# Shaping a minibinder against a hemerythrin-like protein

The target was a hemerythrin-like domain-containing protein from Bacillota.

Target sequence: MYCYTHVNQFTCVFNELQLWTHISEDHPNFFKRVAKLSGINLPKPVIDNLTNIHMMFSKLHNDVMYLKRIVNSNPALYARNIANVRRLIDEFILHDKHALSFYPQLLRYGRGNAAWQELVKHIIDEQNFMLELFTNLRQQIR

Starting binder sequence: QFKELLEKLFAKYGKRMGASAKVSFLVLDQLIKDGKSKEELIDFLEWLIAISGERDPEIKEVAEEFVELLENQ

This is the structural model for those sequences.
């Protein structure tokens, strides 16, 4: 979305990666907190998978912030780091596909809780939006 | 009562809220229906404020206002 309106794809890509890695790392914690407050008993393997997804996006967020800091200090370094930028986008897509393969399982819990059902569906929709966004960004920076 | 406070906030902000904020309202409404205490609602709201930060200023603004209304009960 943002990158379609700007010629400077470098700044746009880092802004998107920073924003969406941070949102994506928070989604597993949102699930865990709402489940606890709502009395929804998530089995330990489910909680462990949510923690793993959080850790994958948190690590990616840190990698994004590190590379952004380096390139912002010297924009000439972008050309030297374009392969690293591609790798970060590819990594986001991989983690997003993993989350999307798992999050629908959360609908099996809290079946009588409409707010839980809508929360899970909403977060799935957001991760699907991000998948499309980063697939498009990946094509733009070939 | 907490439900009336939430309904006032929804009427004030509802047409301007994005999907994330509307889902947050659904969660809060369910917690109120479940009989959560003022303290439990404030704890959830303060967590929501912390994770929303600059990314979701609409959620932060609405949550901060709800905390204020609850604290004045």
């Amino acid at each position: 979305m943002y990158c379609y309106t700007h010629v400077n794809q470098f700044t746009c890509v880092f802004n998107e990666l920073q924003l969406w890695t941070h949102i994506s790392e928070d989604h597993p914690n949102f699930f865990k907190r709402v489940a606890k407050l709502s009395g929804i008993n998530l089995p330990k393997p489910v909680i462990d998978n949510l923690t793993n997804i959080h850790m994958m996006f948190s690590k990616l967020h840190n990698d994004v912030m590190y590379l952004k800091r380096i390139v912002n200090s010297n924009p000439a370094l972008y050309a030297r780091n374009i392969a690293n930028v591609r790798r970060l986008i590819d990594e986001f897509i991989l983690h997003d596909k993993h989350a999307l393969s798992f999050y629908p399982q959360l609908l099996r819990y809290g079946r009588g809780n409409a707010a839980w059902q809508e929360l899970v569906k909403h977060i799935i929709d957001e991760q699907n939006f991000m998948l499309e966004l980063f697939t498009n960004l990946r094509q733009q920076i070939r | 009562q907490f439900k009336e406070l939430l309904e006032k906030l929804f009427a004030k902000y509802g047409k301007r809220m994005g999907a994330s904020a509307k889902v947050s309202f659904l969660v809060l409404d369910q917690l109120i229906k479940d009989g959560k205490s003022k303290e439990e609602l404030i704890d959830f709201l303060e967590w929501l404020i912390a994770i929303s930060g600059e990314r979701d200023p609409e959620i932060k603004e609405v949550a901060e206002e709800f905390v204020e209304l609850l604290e004045n009960q």

All structures and outcomes here are model predictions, and experiments might show something different.

## The helices facing target F30, V34 and L37

The first design, V27F, ranked far worse than the starting binder, which served as the initial baseline. V27, on the binder's second helix, had rested against target V34, and with phenylalanine there the model could not settle on a binding arrangement. The ring was probably too large for a space that suited valine.

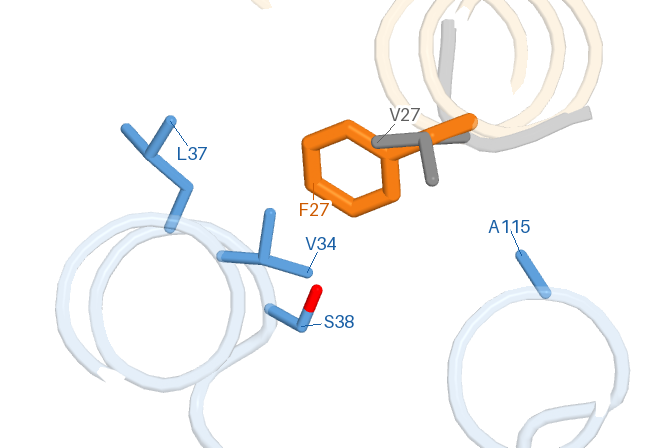
V27F beside target V34, L37, S38 and A115, with the old side chain gray, the new one orange and target residues blue. These views use one predicted model apiece and draw its polar contacts as dashes; some don't hold up in repeat predictions, and the text doesn't count them.

A19P/I51V was predicted to be tolerated, leaving the baseline unchanged. Binder position 19 only grazed target H122 as either alanine or proline. On the third helix, V51 sat more closely against target D26 than isoleucine had, while binder R55 lost its contact with target H22.

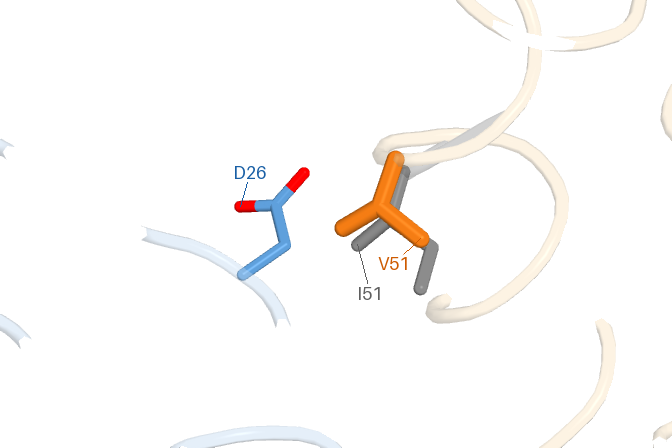
I51V next to target D26.

F44D/R55A was predicted to be severely damaging. Binder F44 had covered target F30, V34 and L37, while R55 had lain along target L19 and H22 and formed a salt bridge with D26. No reliable complex emerged. Placing a charge against a hydrophobic patch is usually costly, but trimming the arginine could also have contributed.

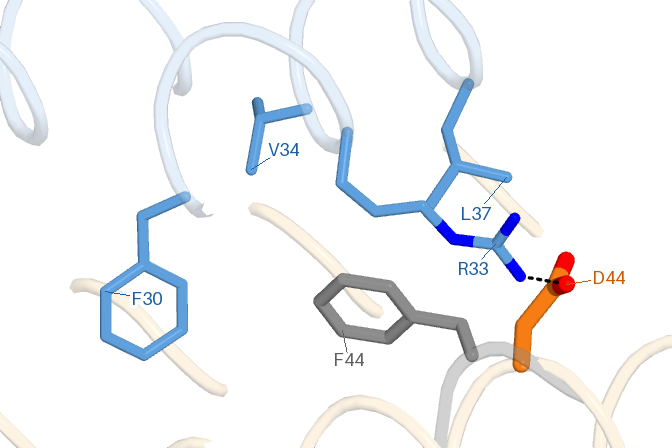
F44D with target F30, R33, V34 and L37.

With L31F/F44M, the binder was far less likely to bind, by the model. Its L31 and F44 had both touched target L37, and the mutant could not be placed with confidence. Both replacements were hydrophobic, which suggests that this patch needs a particular shape as well as an oily surface.

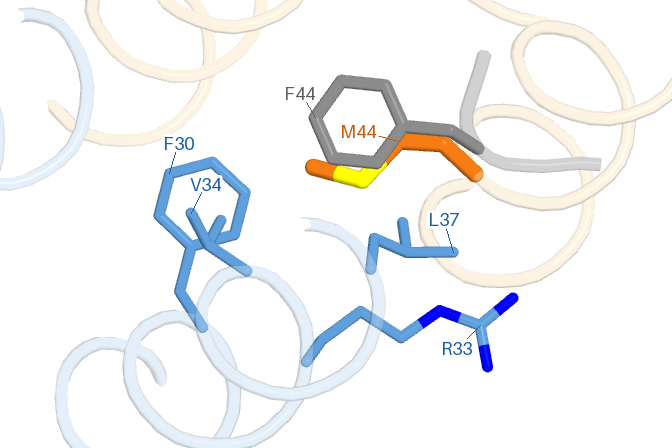
F44M with target F30, R33, V34 and L37.

## Around target H122, and the binder's loop

V23T/L48A ranked worse than the baseline. Binder V23 had nestled against target L119 and H122; threonine instead touched F30, H122 and I123 and hydrogen-bonded to H122 and E126. Shortening binder L48 removed a light touch on target F30, and binder S52 gained a hydrogen bond to target D26. The new bonds may not have repaid the loss of hydrophobic surface, since polar groups must shed water to form them.

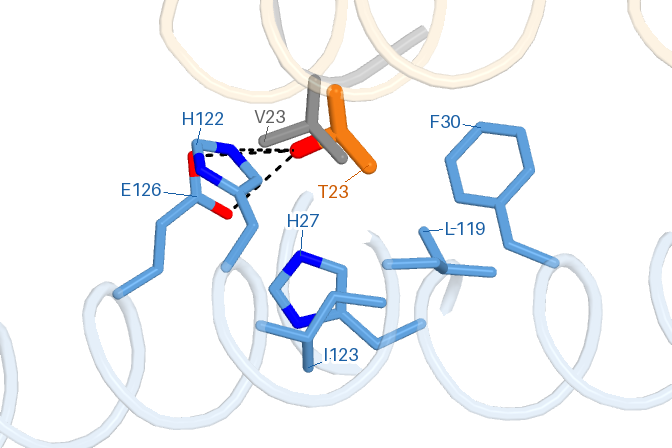
V23T among target H27, F30, L119, H122, I123 and E126, with the old binder laid onto the new pose.

L26H ranked about level with the baseline and was not kept. Binder L26 had leaned on target E118. Histidine preserved that contact, hydrogen-bonded to the E118 backbone and reached target H122, while binder V27 picked up target F30. The extra contacts brought no predicted advantage.

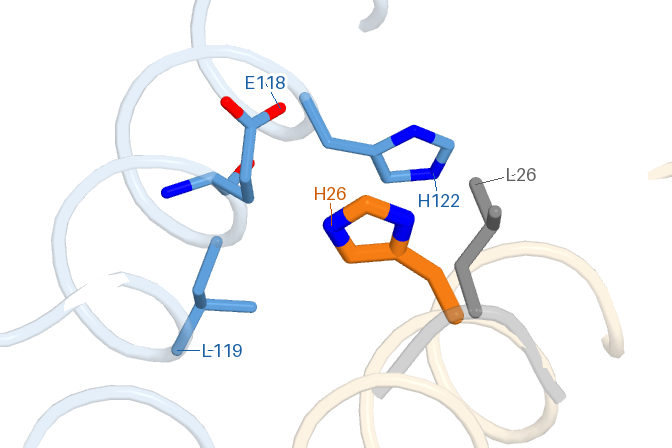
L26H near target E118, L119 and H122, with the old binder laid onto the new pose.

The model judged K36A/D43A damaging. K36, in a binder loop, had hydrogen-bonded to the backbone of target L37, and binder D43 had formed a salt bridge with target R33. Neither alanine held a lasting contact, so at least one of these polar links was probably useful.

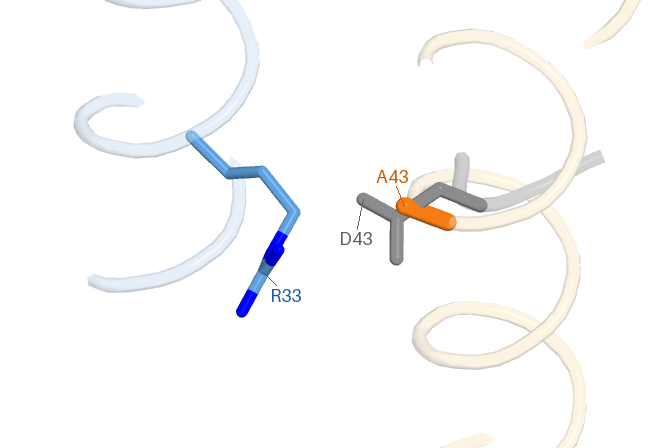
D43A opposite target R33.

## The third helix and its surroundings

A19P/R55Y ranked better and became the new baseline. Binder P19 still only brushed target H122. Y55 gave up arginine's salt bridge to target D26, kept the contacts with L19 and H22, and added packing and a hydrogen bond with Q18. Binder I51 also settled against target D26, and its backbone hydrogen-bonded to H22. Because A19P had already appeared in a neutral design, the tyrosine was the likelier cause, though it was not tested alone.

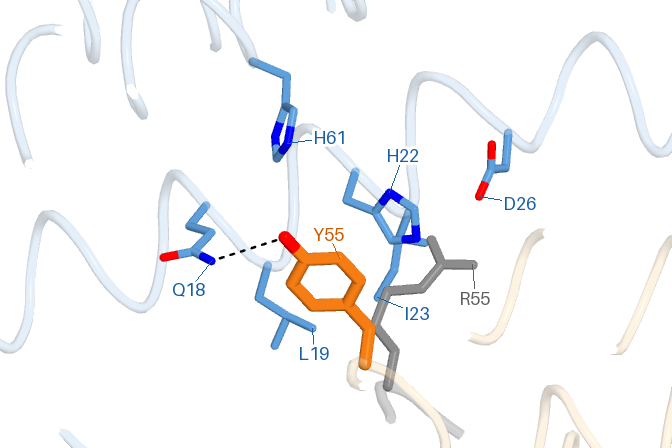
R55Y with target Q18, L19, H22, I23, D26 and H61.

L26V/W47K ranked far below this baseline. Binder L26 had touched target E118, and W47 had spread across target N29, F30 and R33; the mutant had no dependable predicted placement. Lysine lacks tryptophan's broad face and would bring a positive charge near R33, a plausible problem, although the two mutations could not be separated here.

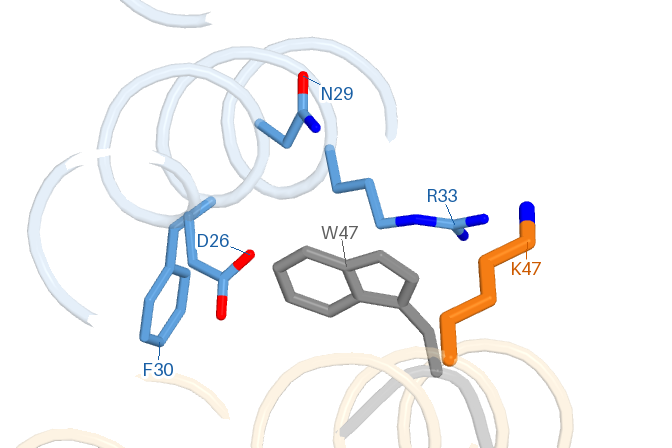
W47K near target D26, N29, F30 and R33, with the variant laid onto the earlier design's pose.

I51V on its own was predicted to be tolerated and was not carried forward. Binder I51's backbone hydrogen bond to target H22 and its packing against D26 both faded to glancing contacts, and binder F44 lost target F30. The ranking seemed insensitive to these details.

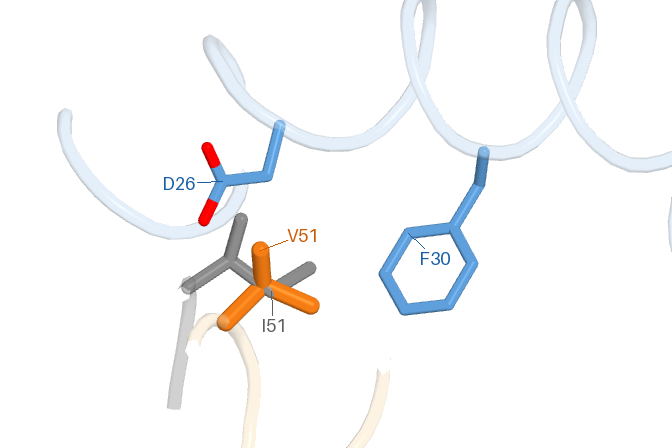
I51V beside target D26 and F30.

## Behind the interface and beside target E118

L6I/K15P was predicted to be advantageous, and both mutations joined the baseline. Neither binder position, 6 in the first helix or 15 in a loop, made a steady target contact before or after. Elsewhere, binder F44 lost target V34, and I51 lost its hydrogen bond to target H22 and its packing against D26. The contacts did not explain the gain; an effect on the binder's own fold, such as proline stiffening the loop, is one possibility.

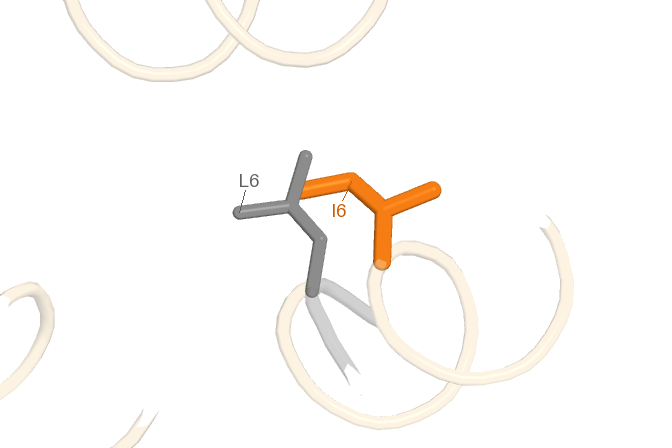
L6I, with no target residue close enough to be drawn.

L26V alone made the binder less likely to bind, by the model. Leucine had reached target A115 and E118 in this baseline, whereas the shorter valine reached only A115. Reach appeared to matter, since the tolerated histidine had also kept E118. The loss was milder than with L26V/W47K, hinting that W47K had added damage of its own, although the baselines differed.

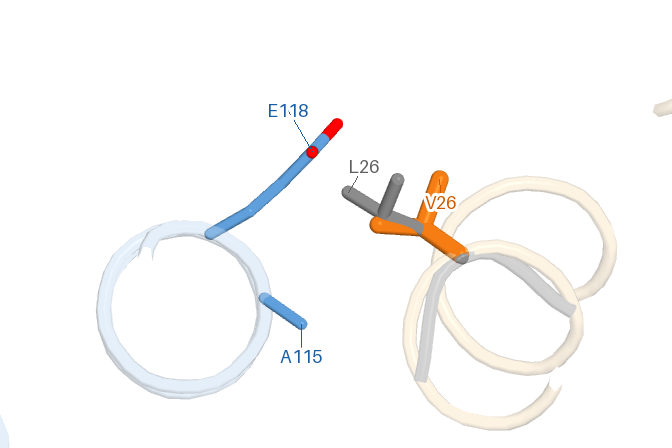
L26V with target A115 and E118.

## Around target H22, D26 and H122

L5I/I51V/S52V ranked better and took over as the baseline. Binder positions 5 and 52 had no persistent target contact before or after, while position 51 went from skimming target H22, D26 and F30 to resting against D26. Binder F44 gained target R33 and V34, and Y55 hydrogen-bonded to target D26. The third helix may have seated more snugly, but no single mutation could be credited, and I51V alone had earlier been neutral.

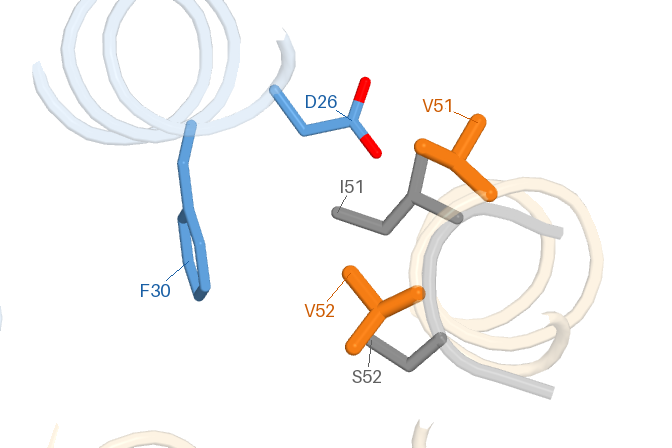
I51V and S52V beside target D26 and F30.

Y55W made binding more likely, by the model, and was kept. Like the tyrosine in this baseline, tryptophan lay against target H22 and I23 and hydrogen-bonded to D26, but it also packed against D26. Binder V52 now met target F30, and binder E54 met target H22. The larger ring system probably suited the site by offering more surface while retaining a hydrogen-bond donor.

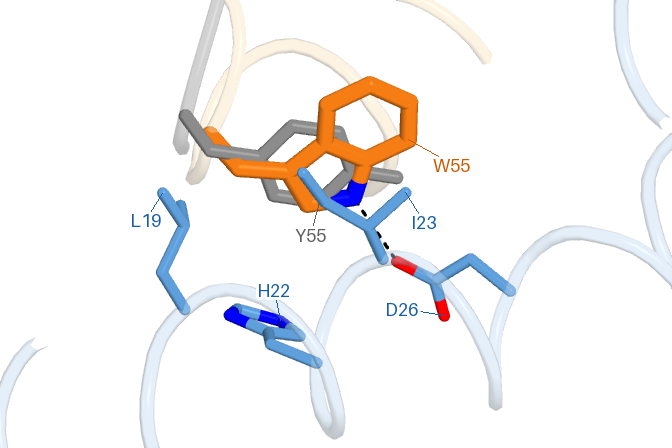
Y55W with target L19, H22, I23 and D26.

S20N/V51K left the ranking about where it was, so the baseline stood. Asparagine at binder position 20 preserved serine's hydrogen bond to target H122. K51 made only slight contact with target D26, where valine had packed, so the opposite charges produced no salt bridge. Binder F44 and W55 also lost their packing against target R33 and D26, respectively, without an evident net cost.

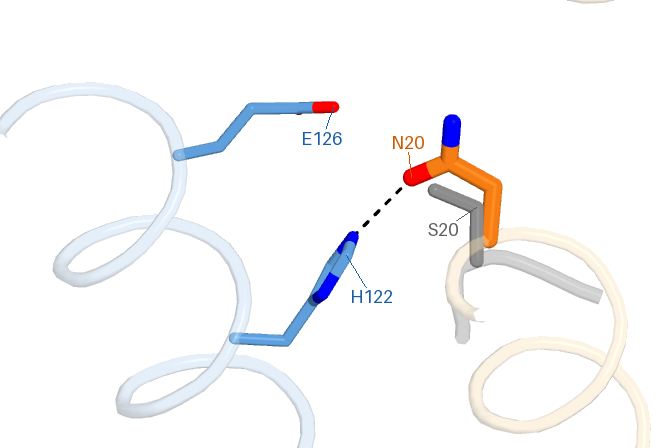
S20N near target H122 and E126.

S20G/E54N was predicted to be damaging and was dropped. Binder S20 had hydrogen-bonded to target H122, which glycine scarcely reached. N54 stayed against target H22 but lacked the hydrogen bond that E54 had made. Either lost bond could account for the result, as could glycine's tendency to loosen a helix.

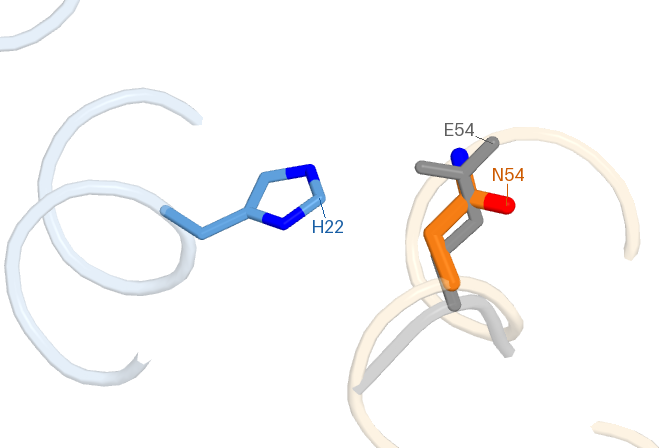
E54N next to target H22.

## The interface as a whole

The best design was the one produced by Y55W. It carried L5I/L6I/K15P/A19P/I51V/S52V/R55W relative to the starting binder, ranked far better than it, and had a confidently predicted interface.

Final binder sequence: QFKEIIEKLFAKYGPRMGPSAKVSFLVLDQLIKDGKSKEELIDFLEWLIAVVGEWDPEIKEVAEEFVELLENQ

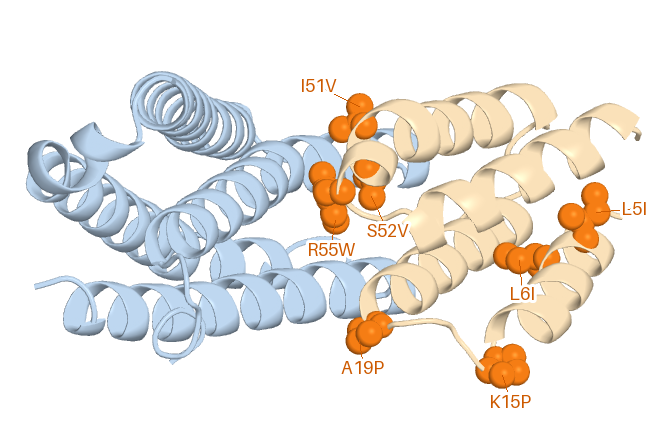
The final complex, with the target pale blue, the binder pale orange and side chains that differ from the start as orange spheres.

The predictions favored a closely fitted hydrophobic center over target F30, V34 and L37. On the binder, that meant a small valine at 27, leucines at 31 and 48, valine at 52, and broad aromatic rings at F44 and W47. At binder position 55, tryptophan did best of the residues tried, covering target H22 and I23 while hydrogen-bonding to D26.

Along the target helix bearing E118 and H122, the model favored a hydrophobic valine at binder position 23, a side chain at 26 long enough to reach E118, and a hydrogen-bonding serine or asparagine at 20. The binder's polar K36, D43 and E54 looked worth keeping, though each was changed only as half of a pair, and the D43 salt bridge was absent from the final interface. Binder position 51 was comparatively forgiving.

The predictions argue against bulk at binder position 27 and a shorter side chain at 26. With less certainty, since the evidence came from paired mutations, they also argue against replacing the rings at 44 and 47 with charged or flexible chains, stripping away polar links, or trading hydrophobic packing for extra hydrogen bonds.